# Tracing a minibinder's interface with an archaeal TrmB protein

The starting design was a 67-residue helical minibinder whose position on its target could not be predicted with confidence. That target was an archaeal protein containing a transcription regulator TrmB N-terminal domain. All structures and binding effects here were computed, and none of the binders was made or assayed.

Target sequence: MVSMEQVENDMARELMVSMDVIKVYMLLIRKGMLNAREIADELKIDISKVNDALSNLLRDGACIEINGRYEALNPRFAVTNMYRMLCLRMNREVKRNERIDGIASILEKVYDDARR

Starting binder: MTEEEREQLRQMFSKGYLAEKAFAEAGEADPSELEVGKESVEEVAEKFGEDAKPIADEFLEAIKELE

This is the structural model for those sequences.
């Protein structure tokens, strides 16, 4: 059975982003609309690192900002956006990646469960 | 809804559309992923309120061409 920690590590590796980005995203899919201070307090990381992670997620189209609060997109959509942006940065063709699709599917279940 | 929020929403939907379009052009479109994408767009637009509906509708119309 794949642990969520392993999924997070795989996601960081496949999308070539820091673990801070992954941890912020994972918190948002579980808890929903949070501001940067709430995120920093929950994850116990410096708010400057939270802001950097949020900027990365916004740039890649993985979250939105509404009145100073951040909300994650459904992982099926968000992970696909992040993967396409990676492909563009690496000058790669955008093709299906089974590991990315698998990660998106696992995280979608986490997202759906948190929102029911 | 501010003009910056409109632009953020447009850019986000555009990134999603372009990703799905690239998959469709490669013969790798997935109808279930497109359906989840439509649901995600509607959910996101709801967070911005009714001002976001026209922007969401543009994306939803564009996605129909990929089905």
């Amino acid at each position: 059975m794949v642990s969520m920690e392993q999924v997070e590590n795989d996601m960081a590796r496949e999308l070539m982003v820091s673990m801070d980005v992954i941890k912020v995203y994972m918190l948002l899919i579980r808890k929903g609309m949070l501001n940067a201070r709430e995120i920093a307090d929950e994850l116990k990381i410096d708010i400057s690192k939270v802001n950097d992670a949020l900027s990365n997620l916004l740039r890649d189209g993985a979250c939105i900002e509404i009145n100073g609060r951040y909300e994650a997109l459904n992982p099926r959509f968000a992970v696909t956006n992040m993967y396409r942006m990676l492909c563009l940065r690496m000058n790669r063709e955008v093709k299906r990646n089974e590991r990315i699709d698998g990660i998106a599917s696992i995280l979608e279940k986490v997202y759906d469960d948190a929102r029911r | 809804m501010t003009e910056e929020e409109r632009e953020q929403l447009r850019q986000m939907f555009s990134k999603g559309y372009l990703a799905e379009k690239a998959f469709a052009e490669a013969g790798e479109a997935d109808p279930s992923e497109l359906e989840v994408g439509k649901e995600s767009v509607e959910e996101v637009a709801e967070k911005f309120g009714e001002d976001a509906k026209p922007i969401a509708d543009e994306f939803l119309e564009a996605i129909k061409e990929l089905e």

Each mutant was built from the best design so far, the incumbent, and compared with it.

## 1. Phe48Tyr

Phe48, in the binder's second helix, had no assignable partners in the starting design. With tyrosine there, the mutant ranked far better and became the incumbent. Tyr48 lay against target Ile66 and hydrogen-bonded to target Glu71. Tyrosine adds only a hydroxyl, so that bond probably helped settle the binder in one orientation.

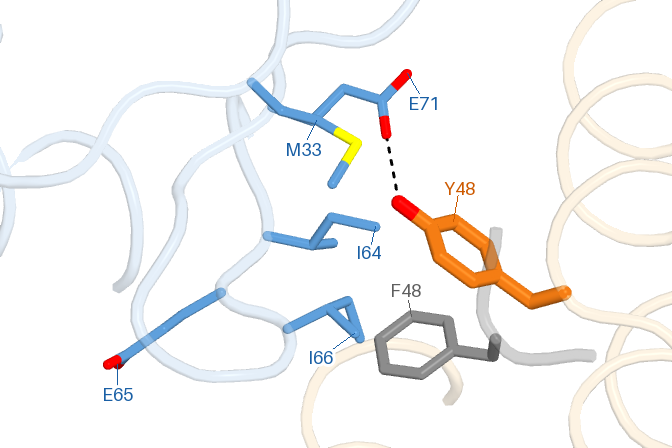
Phe48Tyr, with the old side chain gray, the new one orange, and target residues including Ile66 and Glu71 blue. The close-ups each come from a single predicted structure, whose polar contacts are dashed; the text goes by what most predictions agree on, which may be fewer bonds.

## 2. Glu33Tyr

Glu33, also in the second helix, touched the target's Arg76, hydrogen-bonded to its Thr80 and formed a salt bridge with its Arg96. Predicted binding was weaker with tyrosine, so the incumbent stayed. The binder shifted, setting Tyr33 against target Thr80, Tyr83, Val94 and Arg96, with hydrogen bonds to Asp101 and the Asn97 backbone. These contacts apparently did not compensate for the altered pose.

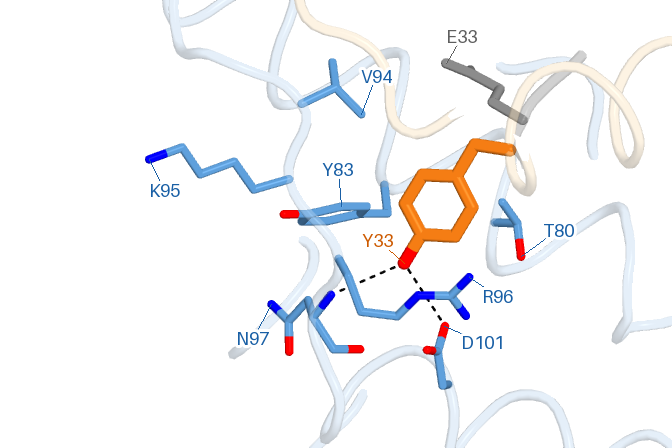
Glu33Tyr near target Thr80, Tyr83 and Arg96, with the old binder laid onto the new pose.

## 3. Lys47His

In the second helix, Lys47 rested against target Glu71 in a salt bridge. Histidine was predicted to be very damaging and was rejected. The binder no longer had a reliable placement. Shorter and mostly uncharged, histidine replaces a salt bridge poorly, and this incumbent may have depended on that pairing.

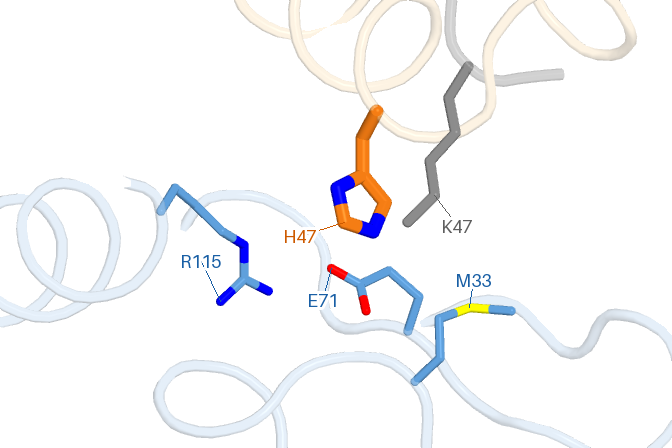
Lys47His beside target Glu71 and Arg115.

## 4. Phe23Glu

Phe23, in the first helix, nestled among target Thr80, Val94, Lys95 and Arg96. The glutamate mutant ranked far worse, and its docking became uncertain. Although the patch is positively charged, lysine and arginine also have long hydrocarbon stems, which probably suited a ring better than a carboxylate.

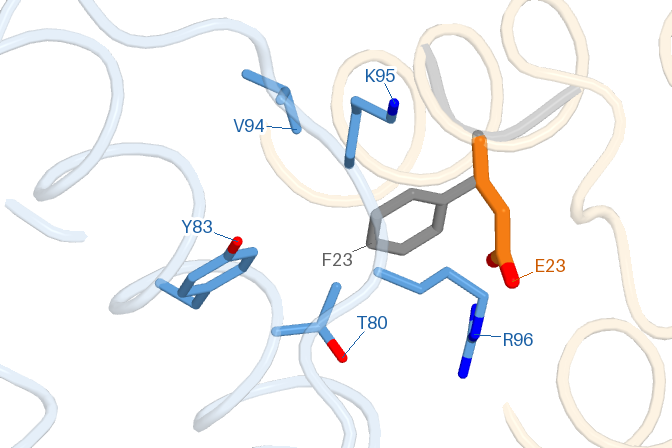
Phe23Glu laid onto the earlier design's pose, near target Thr80, Val94, Lys95 and Arg96.

## 5. Ala19Gln

One turn earlier, binder Ala19 sat against target Arg84. The predicted effect of glutamine was strongly negative, with no dependable pose. A methyl group lets a helix approach closely, and the longer side chain may have lacked room.

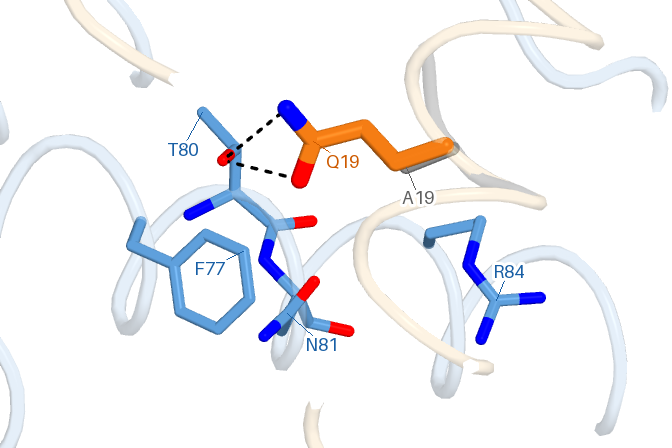
Ala19Gln near target Phe77, Thr80, Asn81 and Arg84.

## 6. Val36Thr and Tyr48Ala

Two second-helix residues changed together: Val36, which touched target Arg76, and Tyr48, which engaged target Ile66 and Glu71. Predicted binding was far weaker, and no clear arrangement emerged. Removing the ring and its hydroxyl was a plausible cause, but its effect could not be separated from that of the added polarity at position 36.

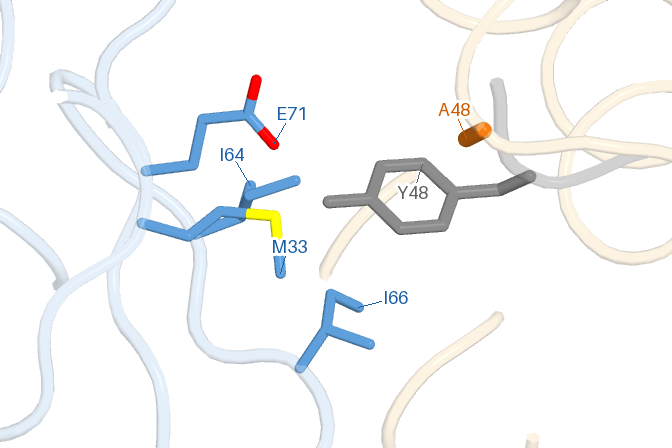
Tyr48Ala laid onto the earlier design's pose, near target Ile66 and Glu71.

## 7. Phe13Leu

From the first helix, Phe13 met target Phe77. Leucine was expected to hurt greatly and was not kept. Leu13 made no consistent target contact, and binder Gln8, Phe23 and Val41 lost touch with target Glu65, Thr80 and Phe77, respectively. The larger aromatic side chain may have braced the interface well beyond its own site.

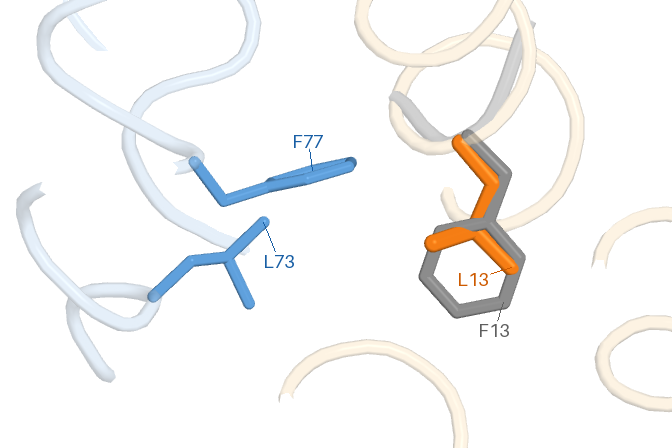
Phe13Leu beside target Leu73 and Phe77.

## 8. Phe23Asp

Binder Phe23, still lodged between target Thr80 and the Val94 to Arg96 loop, was changed to aspartate. This mutant ranked far worse and could not be placed reliably. As with glutamate, an opposite charge seemed a poor substitute for broad nonpolar contact.

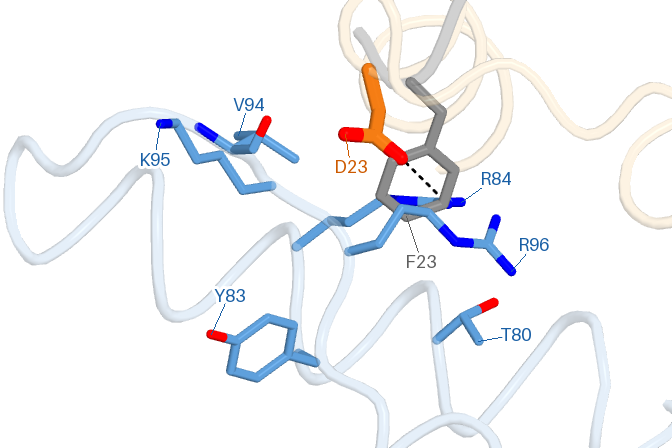
Phe23Asp near target Thr80, Val94, Lys95 and Arg96.

## 9. Asp30Tyr

Asp30, in the loop between the binder's first two helices, only grazed target Arg96. Tyrosine was predicted to be highly damaging, leaving the pose unresolved. So faint a contact did not explain the result, though aspartate may have shaped the loop or complemented the nearby positive charge.

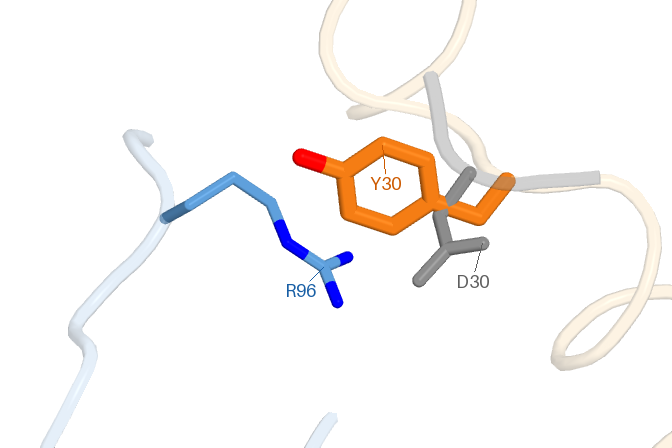
Asp30Tyr beside target Arg96.

## 10. Ser40Ala

Ser40, in the second helix, brushed target Asn74 and Phe77. Alanine was predicted to be tolerated, ranking about level, and the incumbent remained. Ala40 made fuller contact with both residues, and the serine hydroxyl appeared dispensable.

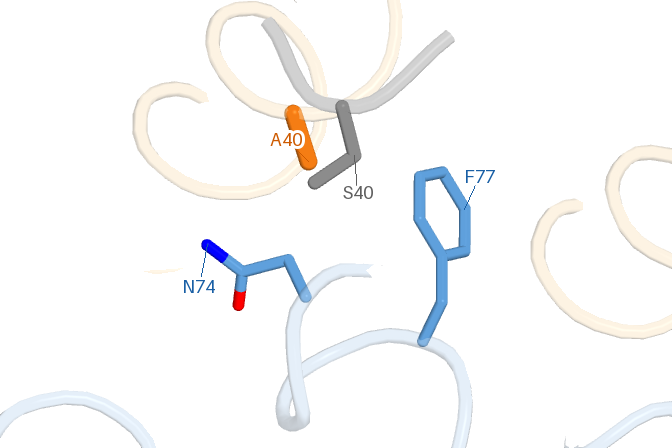
Ser40Ala beside target Asn74 and Phe77.

## 11. Ser40Thr

The same serine, in light contact with target Asn74 and Phe77, next became threonine. Predicted binding was stronger, and this mutant took over as incumbent. Thr40 leaned on target Leu73 and Phe77, its extra methyl probably suiting that nonpolar surface.

Elsewhere, target Arg76 gained a salt bridge with binder Asp30 and a hydrogen bond with binder Ser32. Binder Glu33 left that arginine and lay near the like-charged target Asp101, while binder Met1 and Gln8 parted from target Ile66 and Glu65.

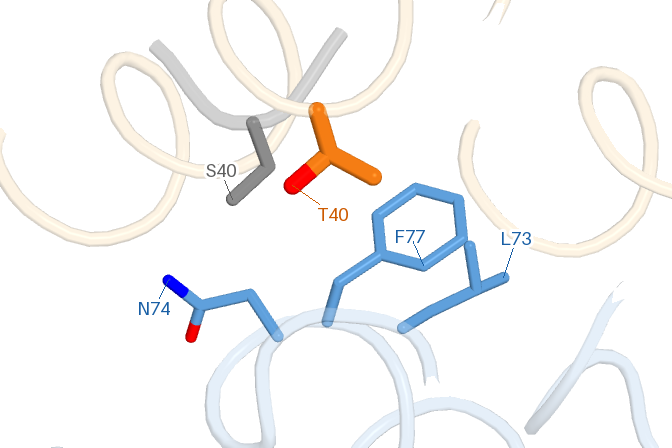
Ser40Thr near target Leu73, Asn74 and Phe77.

## 12. Leu18Phe

Leu18, in the first helix, lay against target Arg84. With phenylalanine the design ranked far worse and had no convincing docking. The rigid ring may have been too bulky there, echoing the result at neighbouring Ala19.

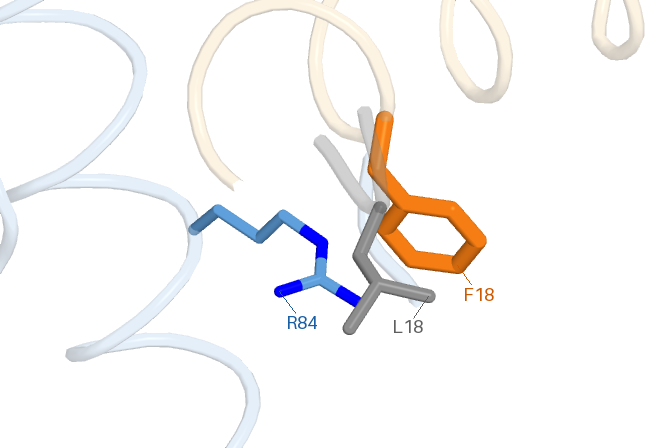
Leu18Phe beside target Arg84.

## 13. Glu33Tyr

Binder Glu33 still bonded to target Thr80 and Arg96, but now sat close to target Asp101. This time the predicted effect of tyrosine was positive, and the mutation was carried forward. Tyr33 rested on target Arg76 and Arg96 and hydrogen-bonded to Asp101. Binder Glu20 gained a salt bridge to target Arg96, while binder Asp30 lost its bridge to target Arg76.

Exchanging a repulsion for a hydrogen bond probably helped. The same mutation had ranked worse before Thr40 was present, so its value depended on the surrounding design.

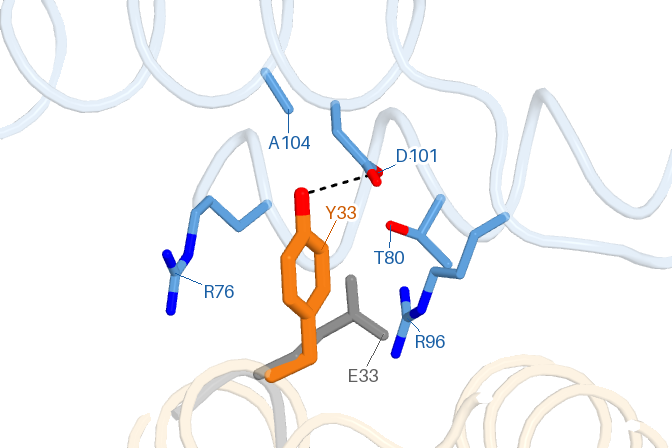
Glu33Tyr among target Arg76, Thr80, Arg96 and Asp101.

## 14. Met12Leu and Gly37Ala

Met12, in the first helix, touched target Gly61, Ile64, Leu73 and Phe77, while Gly37, in the second, scarcely reached Phe77. The double mutant ranked better and became the incumbent. Leu12 kept those partners except Ile64, and Ala37 pressed against Phe77. Binder Glu5 lost its contacts with target Ile66 and Asn67, as did binder Gln8 with target Ile64.

Alanine could have filled a gap and steadied the helix, and leucine is less flexible than methionine, but neither mutation was tried alone.

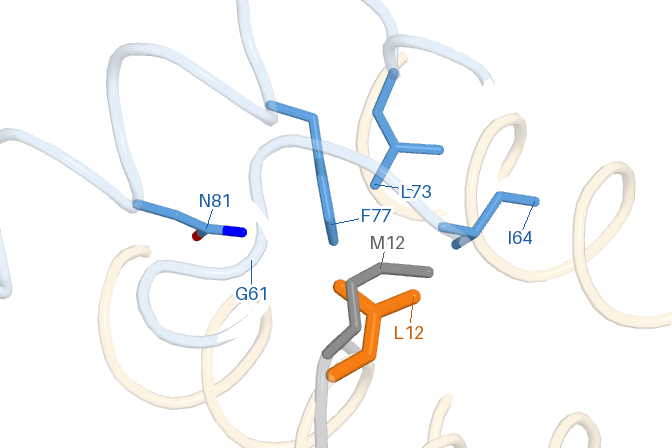
Met12Leu among target Gly61, Ile64, Leu73 and Phe77.

## 15. Tyr33Asn

Binder Tyr33 touched target Arg76 and Arg96 and bonded to Asp101. Asparagine was expected to hurt, so tyrosine stayed. Asn33 offered only a hydrogen bond to Arg76, although binder Phe23 gained contact with target Tyr83. The small amide probably could not both cover the arginines and reach the aspartate.

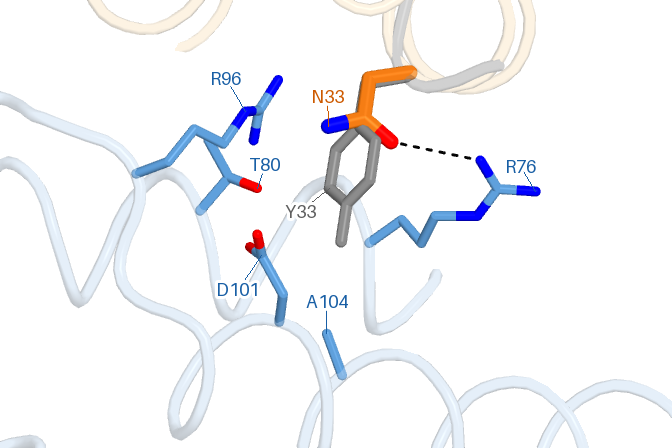
Tyr33Asn near target Arg76, Arg96 and Asp101.

## 16. Lys47His

Binder Lys47 now touched target Ile66 besides pairing with Glu71. With histidine, predicted binding was essentially unchanged, and lysine was retained. His47 kept the Ile66 contact without the salt bridge. In contrast to mutant 3, the interface perhaps had enough support elsewhere to absorb that loss.

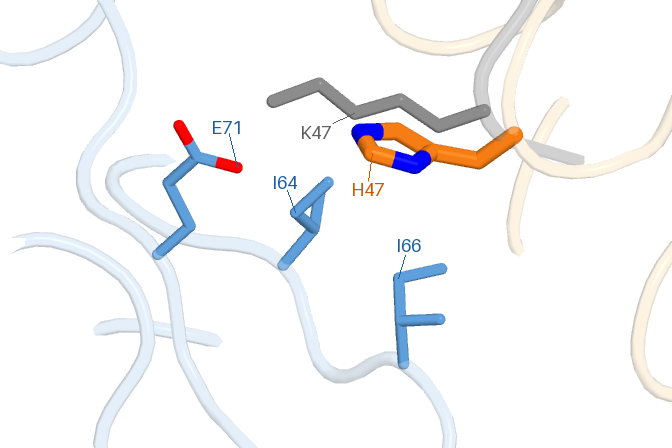
Lys47His near target Ile64, Ile66 and Glu71.

## 17. Ser32Thr

Ser32, early in the second helix, hydrogen-bonded to target Arg76. The threonine mutant ranked about the same and was not adopted. Thr32 lay against the arginine without that bond, apparently an even trade.

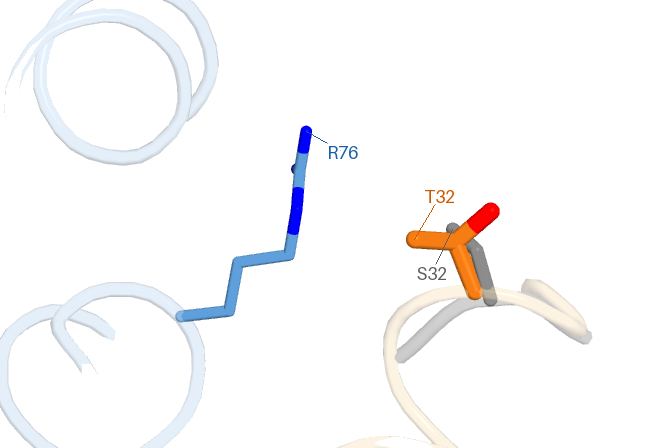
Ser32Thr beside target Arg76.

## The final design and what the target wants

The best design was mutant 14, carrying Met12Leu, Glu33Tyr, Gly37Ala, Ser40Thr and Phe48Tyr. It ranked far better than the start and had a confidently predicted interface.

Final binder: MTEEEREQLRQLFSKGYLAEKAFAEAGEADPSYLEVAKETVEEVAEKYGEDAKPIADEFLEAIKELE

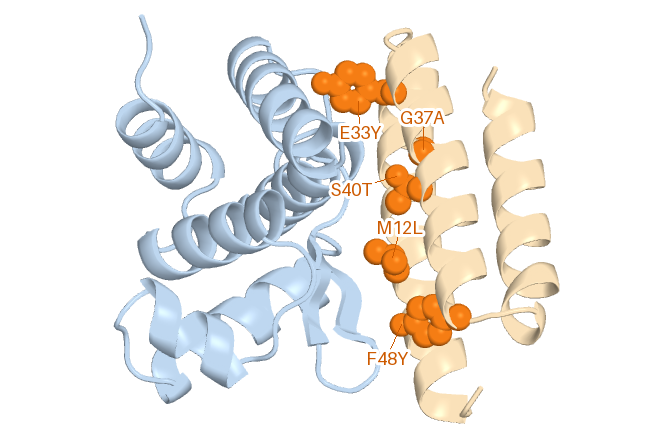
The final complex, with the target pale blue, the binder pale orange and side chains that differ from the start as orange spheres.

The predictions favored nonpolar contact around target Leu73 and Phe77: phenylalanine at binder position 13, threonine at 40, and Leu12 with Ala37 as a pair. They also favored aromatic rings at three other sites, with binder Phe23 against the target's Val94 to Arg96 loop, Tyr48 on target Ile66 and, once Thr40 was present, Tyr33 spanning target Arg76, Arg96 and Asp101. Tyr48 brought the largest single gain, although its hydrogen bond to target Glu71 was absent from the final model.

The predictions argued against acids at binder position 23, bulkier residues at 18 and 19 facing target Arg84, leucine at 13, tyrosine at 30 and asparagine at 33. Position 32 accepted serine or threonine, whereas Lys47 could give way to histidine only after the rest of the interface had improved.